Designing a nanobody against an 8-oxo-dGTP diphosphatase

How can a few loops grip a surface that mixes exposed strand backbone, acidic side chains and hydrophobic patches? Burying a polar group strips away its water, a cost that a well-placed partner must repay. This is the problem posed by our target, an 8-oxo-dGTP diphosphatase from Spirochaetota.

Target sequence: MNINSKVRYISAGLLIKDRKVLVALRKEKLWEFPGGKLESDENNESALIREFQEEMSIAVKPVEEVASVEIDNNDNSVDIFIFILVTGDPAGIQLKVHSEYKFVSIDELRNLELCVPDKILINDNVEALKKYID

Starting nanobody: QVQLQESGGGLVQAGGSLRLSCAVSGSTVSLYVMDWYRQAPGKQRELVASLFSSGKTNYADSVKGRFTITRDNAKNTVYLQMNSLKPEDTAVYYCHALPKGVIIRGSNLNYWGQGTQVTVSS

Here is the predicted structure of the unmutated complex.
């Protein structure tokens, strides 16, 4: 048994506007909440601020941690996703990585082809998420 | 409400061993990512070991091969077995728990114990 698994920490942002949440389309044609891996000397909040600037060209302010998702990968690695509520002005969005973005309701999220961690978050937590969005 | 209580710290000679315990109340320990952190005087708190809900583990390079994190589900307790202790392991050790899923708005995603002092003398 390998007693030291590889671990990656990822922060993802929930940017709310008018009871809808920002999702962005990856090149693989899967929707996600924007975010990315922590770099050295970063915490979840600083990583997320950097990722929104890099990926969407906007400044965001982290407000509160909403959720975590553990992905147990078959290659003896673990991904830990931390989902954080953020505020920011979406009027300035310019995509650098994603092909498309939109704001969707929780009900619309259930019908999107989501990346695995985002799908896990939605499938198990719809009612709890509505309290953050609605 | 999840609560974490550490025990098992103390003074030990270099080369010795200690086992820290973290008793979890208010929830089931296997549902969490359980971590040990430590903080030496004048330094930032650092992650020492993680035990994921899946059972997988990860260790900081500075303790790999010397420290072992384990879980006893029947006692709802996490342990940190510390062997071959060095003076640089001297720190307050904190138990930490990360829940999975969406938390109630306004609550905390991170649960911390109060800490237990480990002092390793040369």

All structures and outcomes here are computed, and none is measured. Numbering runs sequentially along each chain, not by an antibody scheme. Substitutions are always in the binder, and each variant is compared with the baseline, the best design so far.

1. What follows from S54T+G101S+N110Q, spread over CDR2 and CDR3? Prediction: the variant ranks far lower, with no reliable binding mode. In the baseline, the binder's S54 hydrogen-bonds to target E70, N110 to target E65, and G101 pairs backbone to backbone with target S68. A side chain at 101 might crowd that pairing, but the substitutions cannot be separated.

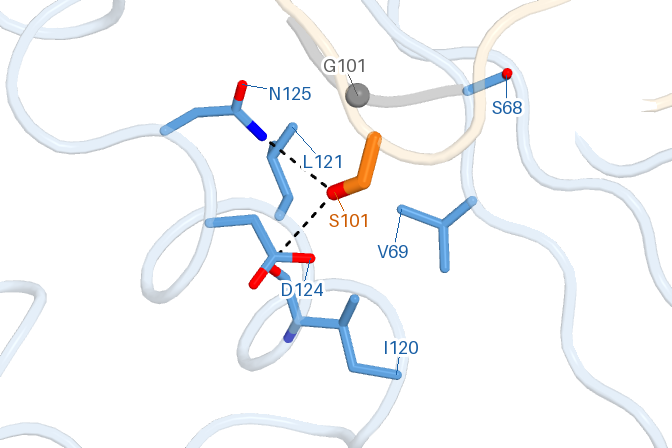
G101S near target S68, L121 and N125, with the old side chain gray, the new one orange and target residues blue. Each close-up shows one of several predicted models, with close polar atoms joined by dashes; only those that persist from model to model count as bonds in the text.

2. Does Y59N in CDR2 change anything? Prediction: affinity stays about level, and the baseline stands. Either residue hydrogen-bonds to target N4 through its own backbone, which probably makes the ring dispensable. The binder's T57 loses its bond to target I3, at little apparent cost.

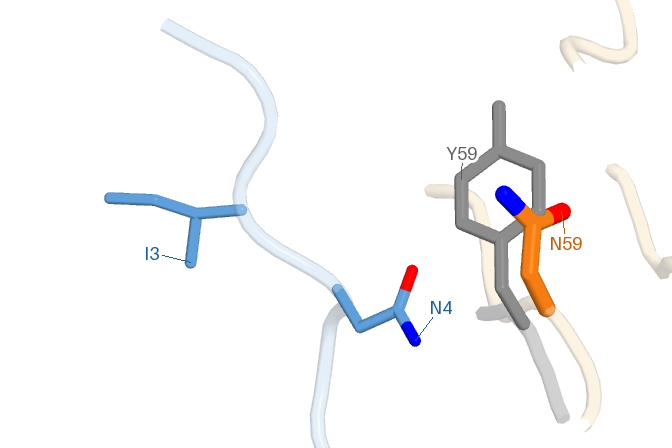
Y59N beside target I3 and N4.

3. How does N110S in CDR3 fare? Prediction: it is expected to be a weaker binder. Asparagine hydrogen-bonds to target E65, whereas serine makes no lasting contact, perhaps because it is too short to reach.

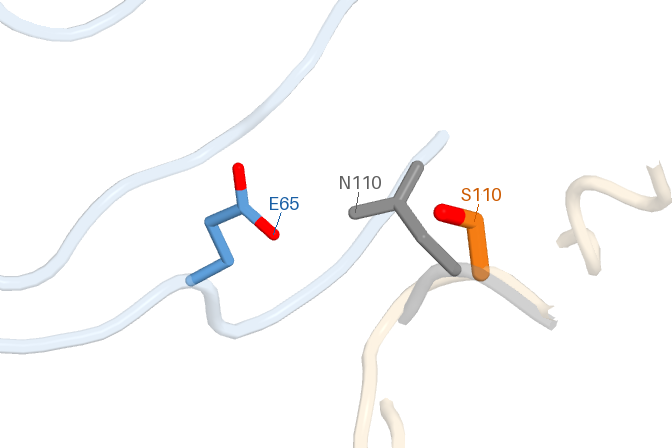
N110S beside target E65.

4. What about an aromatic ring in CDR2, N58Y? Prediction: affinity decreases. Tyrosine still rests against target V7 but gives up asparagine's hydrogen bond to the backbone of target S5, suggesting that the small amide fits better. CDR3 also loses contacts with target V66, K131 and Y132.

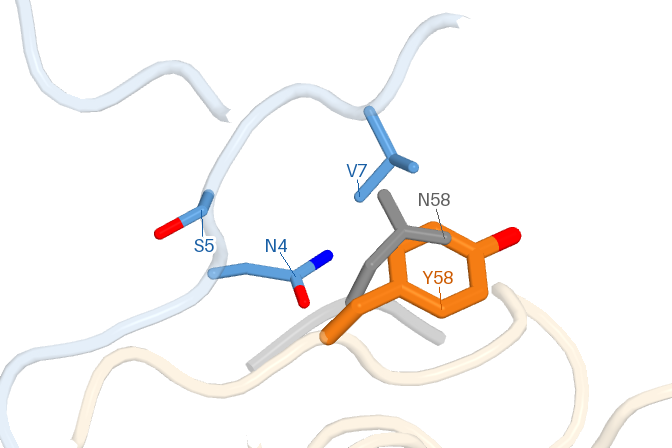
N58Y with target N4, S5 and V7.

5. And a charge in CDR3, V102R? Prediction: it scores far below the baseline, and no convincing complex emerges. Valine nestles among target A67, L121, N125, A128, L129 and Y132, a mostly hydrophobic pocket between strand and helix. A long, charged side chain is probably hard both to fit and to desolvate there.

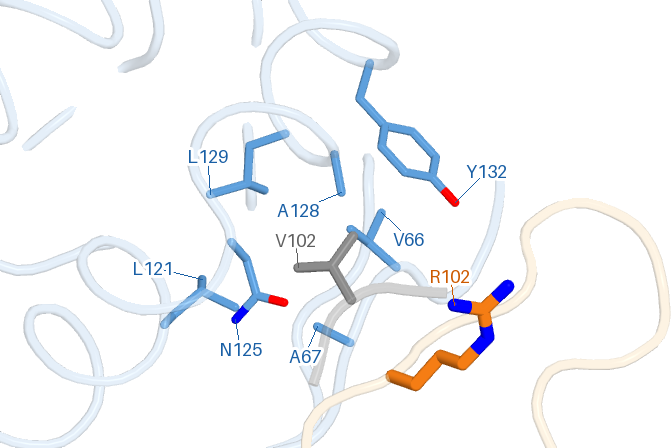
V102R, laid onto the baseline pose, among target A67, L121, A128, L129 and Y132.

6. Where does L98R+K100Y+G101E, all in CDR3, lead? Prediction: affinity decreases sharply, with no dependable placement. The binder's L98 lies against target S68 and I82, K100 against target E70, and G101 along the target strand. New charges at such close quarters may be costly, though no single cause is isolated.

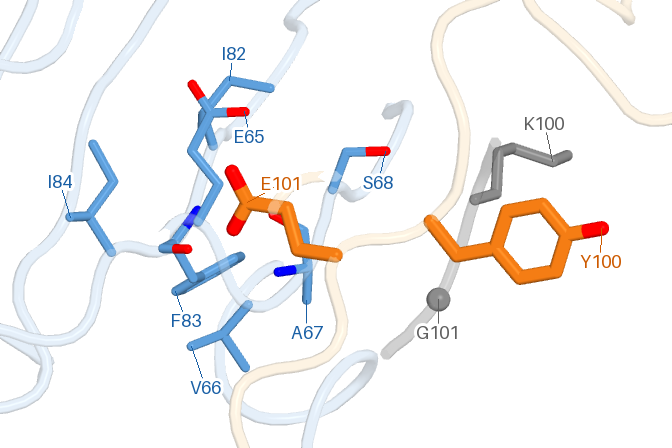
K100Y and G101E, laid onto the baseline pose, near target V66, A67, S68 and I82.

7. What does T57E do in CDR2? Prediction: it is expected to reduce affinity. Backbone pairing with target S5 survives, but the hydrogen bond to the backbone of target I3 goes, as does the contact of framework K64 with target N4. Glutamate cannot donate a hydrogen bond as threonine does, though variant 2 loses the I3 bond harmlessly, so this is at most a partial explanation.

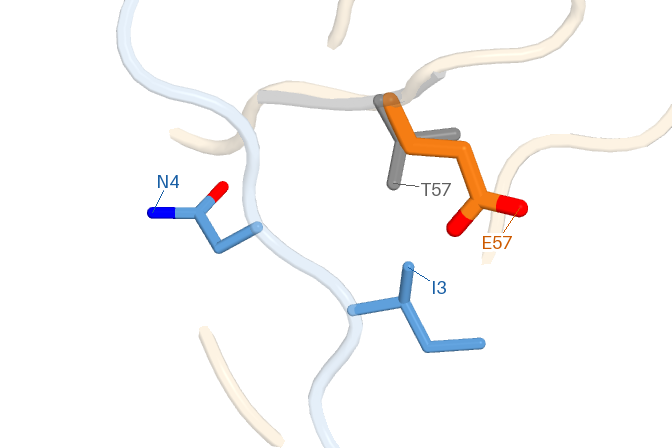
T57E beside target I3 and N4.

8. How does S53A+N58Y+L109K compare? Prediction: it ranks much lower, and its position on the target is unresolved. Alanine removes a hydroxyl that bonds to target E70, while lysine replaces a leucine lying against target E65, A67 and I82. N58Y is unfavorable alone, and the others may compound it.

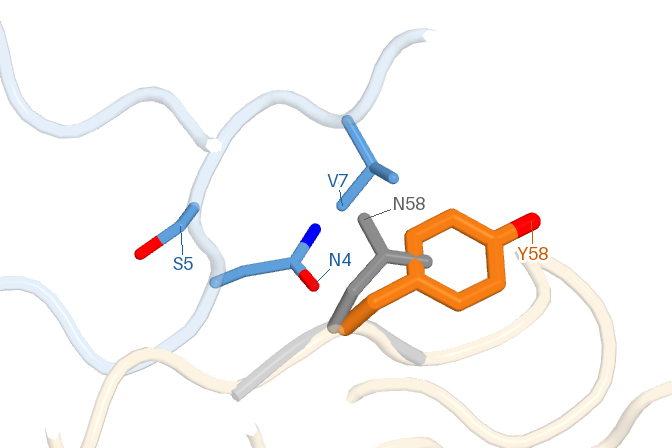
N58Y, laid onto the baseline pose, with target N4, S5 and V7.

9. What should we expect of S53R+R105P+L109F? Prediction: a far weaker binder, without a credible docking arrangement. Proline cannot keep the salt bridge from the binder's R105 to target E64. Positions 53 and 109, against target E70 and I82 respectively, also gain bulk, so several causes are possible.

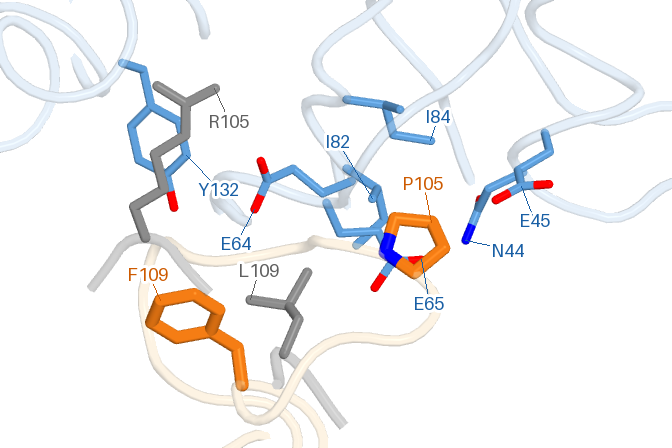
R105P and L109F, laid onto the baseline pose, near target E64, E65, I82 and Y132.

10. How does S53T+K100I+N110A rank? Prediction: higher, and it becomes the baseline. The binder's T53 keeps serine's hydrogen bonds to target E70 and adds packing, while I100 spreads over target S68, V69 and E70. A110 gives up the bond to target E65. The loop also shifts, bringing the binder's I103 against target N125. Closer packing by the branched side chains plausibly outweighs the lost bond, but the credit is shared.

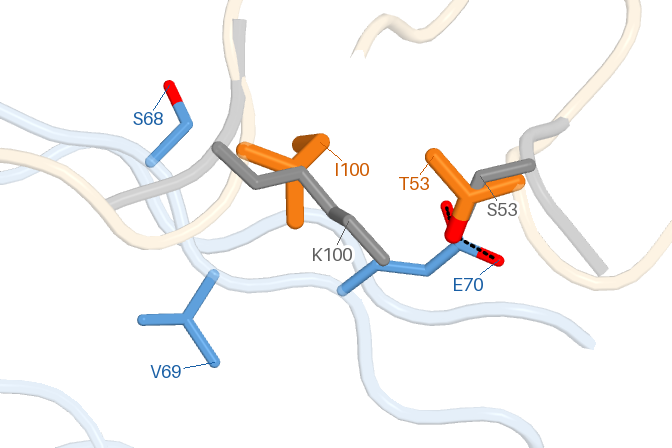
K100I and S53T with target S68, V69 and E70.

11. What comes of V33L+G101S+R105Y, which reaches into CDR1? Prediction: it scores far below the new baseline, with no trustworthy pose. The binder's V33 only grazes target E70 and I80, R105 leans on target Y132, and G101 now bonds to both target S68 and N125. Replacing this glycine again accompanies a large drop, though never in isolation.

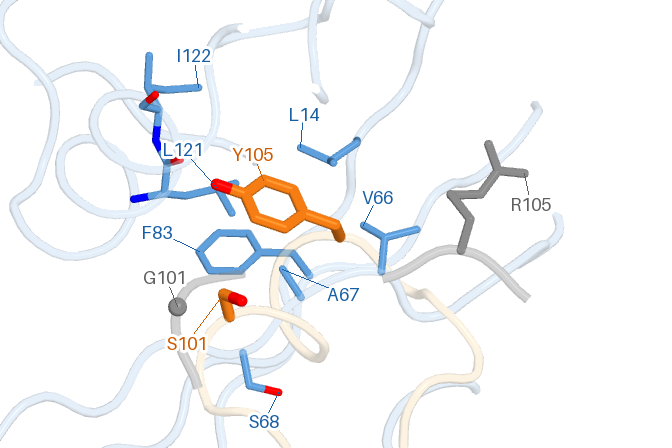
R105Y and G101S, laid onto the baseline pose, near target V66, A67, S68 and L121.

12. What happens with V33T+I100V+I103V? Prediction: affinity decreases greatly. The binder's T33 gains a hydrogen bond to target E70, but S54 loses one to the same residue. V100 no longer covers target S68 and V69. V103 leaves isoleucine's place against target L121, N125, A128 and L129, and merely brushes target V66 and Y132. The new bond apparently cannot repay the lost packing.

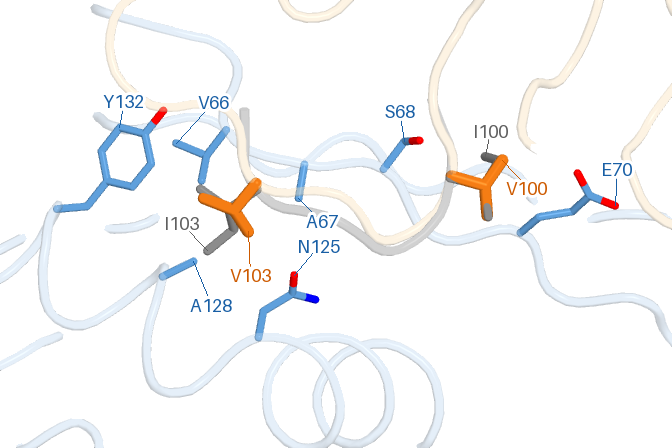
I103V and I100V with target V66, S68, E70, N125 and Y132.

13. And I103V by itself? Prediction: it is expected to enhance affinity, and is carried forward. Valine now sits among target V66, N125, A128, L129 and Y132, and the backbone of the binder's I104 gains a bond to target Y132. The smaller side chain seems to seat well here, so the drop in variant 12 probably involves its companions.

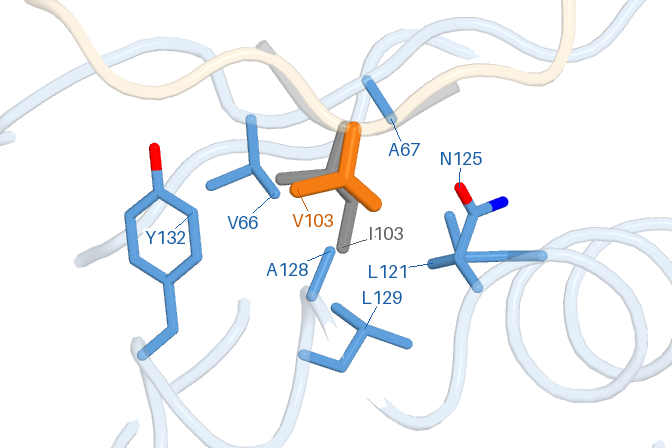
I103V among target V66, N125, A128, L129 and Y132.

14. What does I100P+V102T+G106D do to CDR3? Prediction: the variant ranks far lower and docks differently. The binder's P100 meets target V116 instead of the S68–E70 stretch, T102 holds no persistent contact, and D106 loses glycine's backbone bond to target E64. Proline's rigidity or repulsion between acids could each be responsible.

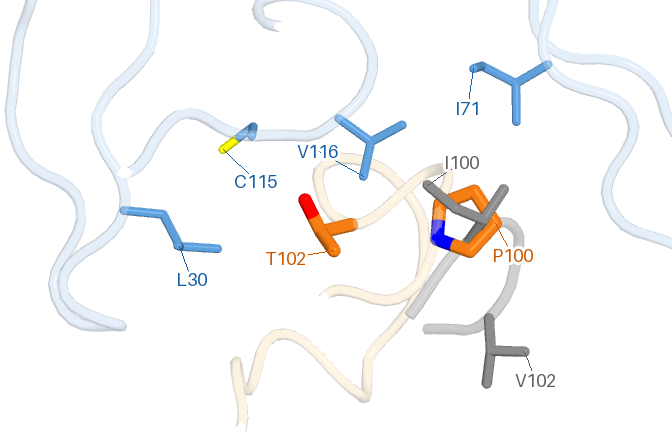
I100P and V102T, with the old binder laid onto the new pose, near target L30, I71, C115 and V116.

15. How about V103P+I104L+G106I in the same loop? Prediction: it is expected to bind far more weakly, and no clear pose forms. In the baseline, these positions make backbone hydrogen bonds to target N125, V66, Y132 and E64. Adding a proline and removing a glycine may distort the loop that presents them.

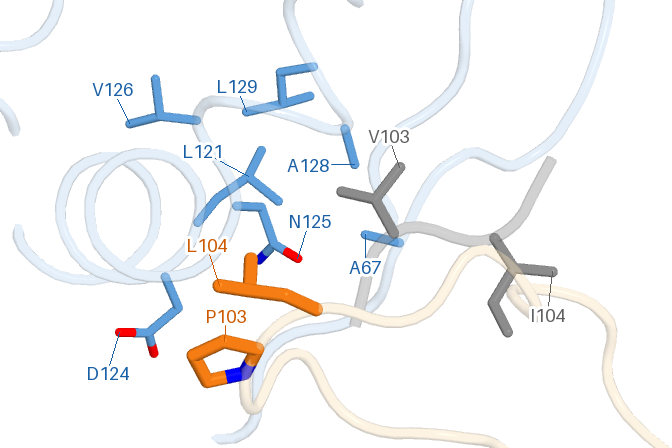
V103P and I104L, laid onto the baseline pose, near target L121, N125, A128 and L129.

16. Where does T53N+Y59T+R105A land? Prediction: far below the baseline. The binder's N53 keeps only its backbone bond to target E70, T59 loses packing on target N2, and A105 scarcely reaches target Y132. V103 also slips from target L129 and Y132. Since position 59 tolerates asparagine, the other substitutions are likelier causes.

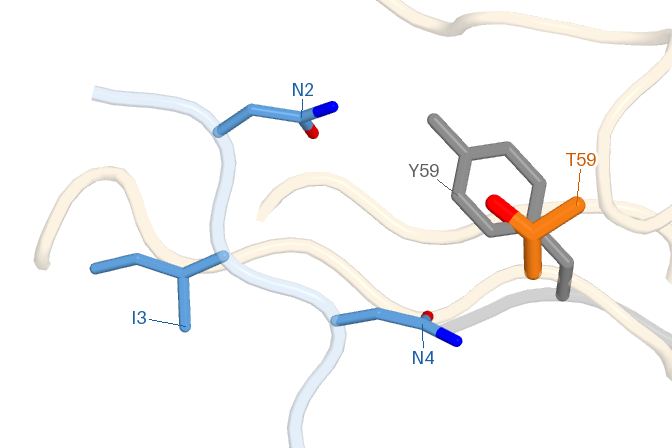
Y59T beside target N2, I3 and N4.

17. What is the effect of S54R+P99F+I104P? Prediction: affinity increases, and this is the new baseline. The binder's R54 keeps the backbone bond to target E70 and packs against target D72, an electrostatically suitable neighbor, although no salt bridge appears. F99 gains a backbone bond to target S68. P104, lacking an amide hydrogen, stops pairing with target V66 but still bonds to target Y132. The binder's V102 settles against target A67, N125 and A128, while I100 leaves target S68 and V69. The loop may be better seated, but no substitution earns individual credit.

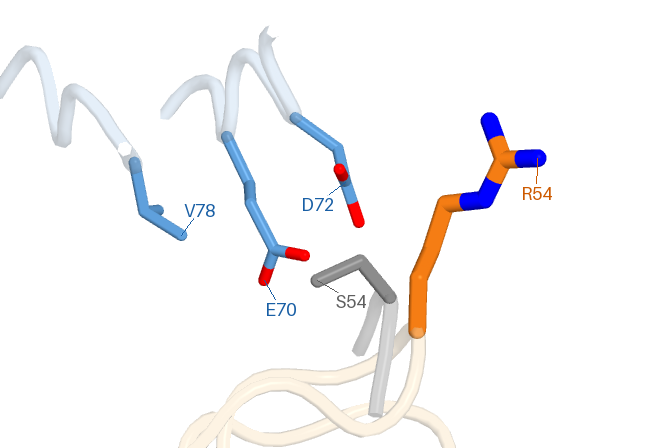
S54R with target E70, D72 and V78.

18. What does I100W bring to CDR3? Prediction: a much weaker binder, in a different pose. Isoleucine rests on target E70, whereas tryptophan lies against target I71, V116 and I120 and bonds to the backbone of target D72. The indole may be too large for the original arrangement.

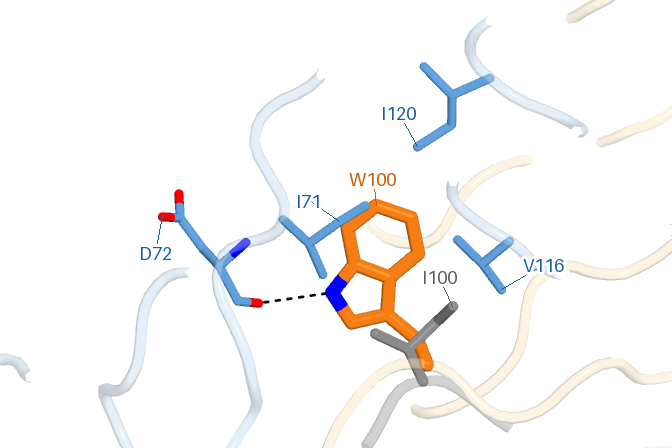
I100W, with the old binder laid onto the new pose, near target I71, D72, V116 and I120.

The best design is variant 17, which carries S53T+S54R+P99F+K100I+I103V+I104P+N110A. It ranks far above the start, with a confidently modelled interface.

Final nanobody: QVQLQESGGGLVQAGGSLRLSCAVSGSTVSLYVMDWYRQAPGKQRELVASLFTRGKTNYADSVKGRFTITRDNAKNTVYLQMNSLKPEDTAVYYCHALFIGVVPRGSNLAYWGQGTQVTVSS

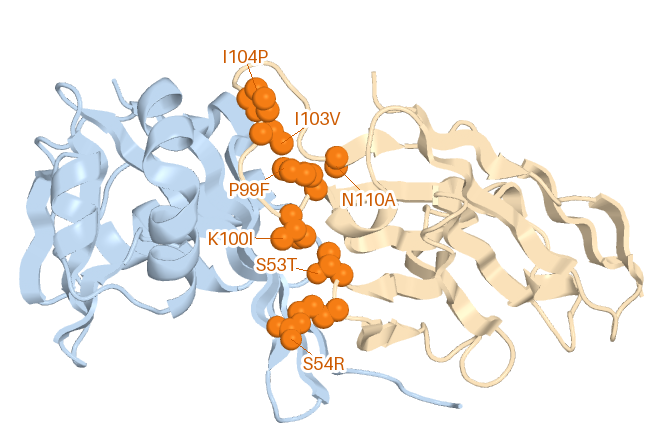
The final complex, with the target pale blue, the binder pale orange and side chains that differ from the start as orange spheres.

What, then, does this target want? In CDR2, the predictions favor a small hydroxyl residue at 53 for target E70, with T57 and N58 bonding to the target backbone at I3 and S5. The binder's F52 covers target V7, V78 and I80, and K56 forms a salt bridge with target D72, though neither is varied here.

In CDR3, they favor isoleucine at 100 and compact valines at 102 and 103, where the loop runs between the target's strand and helix. The best design also keeps G101 paired with target S68, R105 against target E64 and Y132, and L98 and L109 on target I82, although the evidence there comes from combined substitutions. The predictions argue against arginine at 102, tryptophan at 100, tyrosine at 58, glutamate at 57 and, on its own, serine at 110.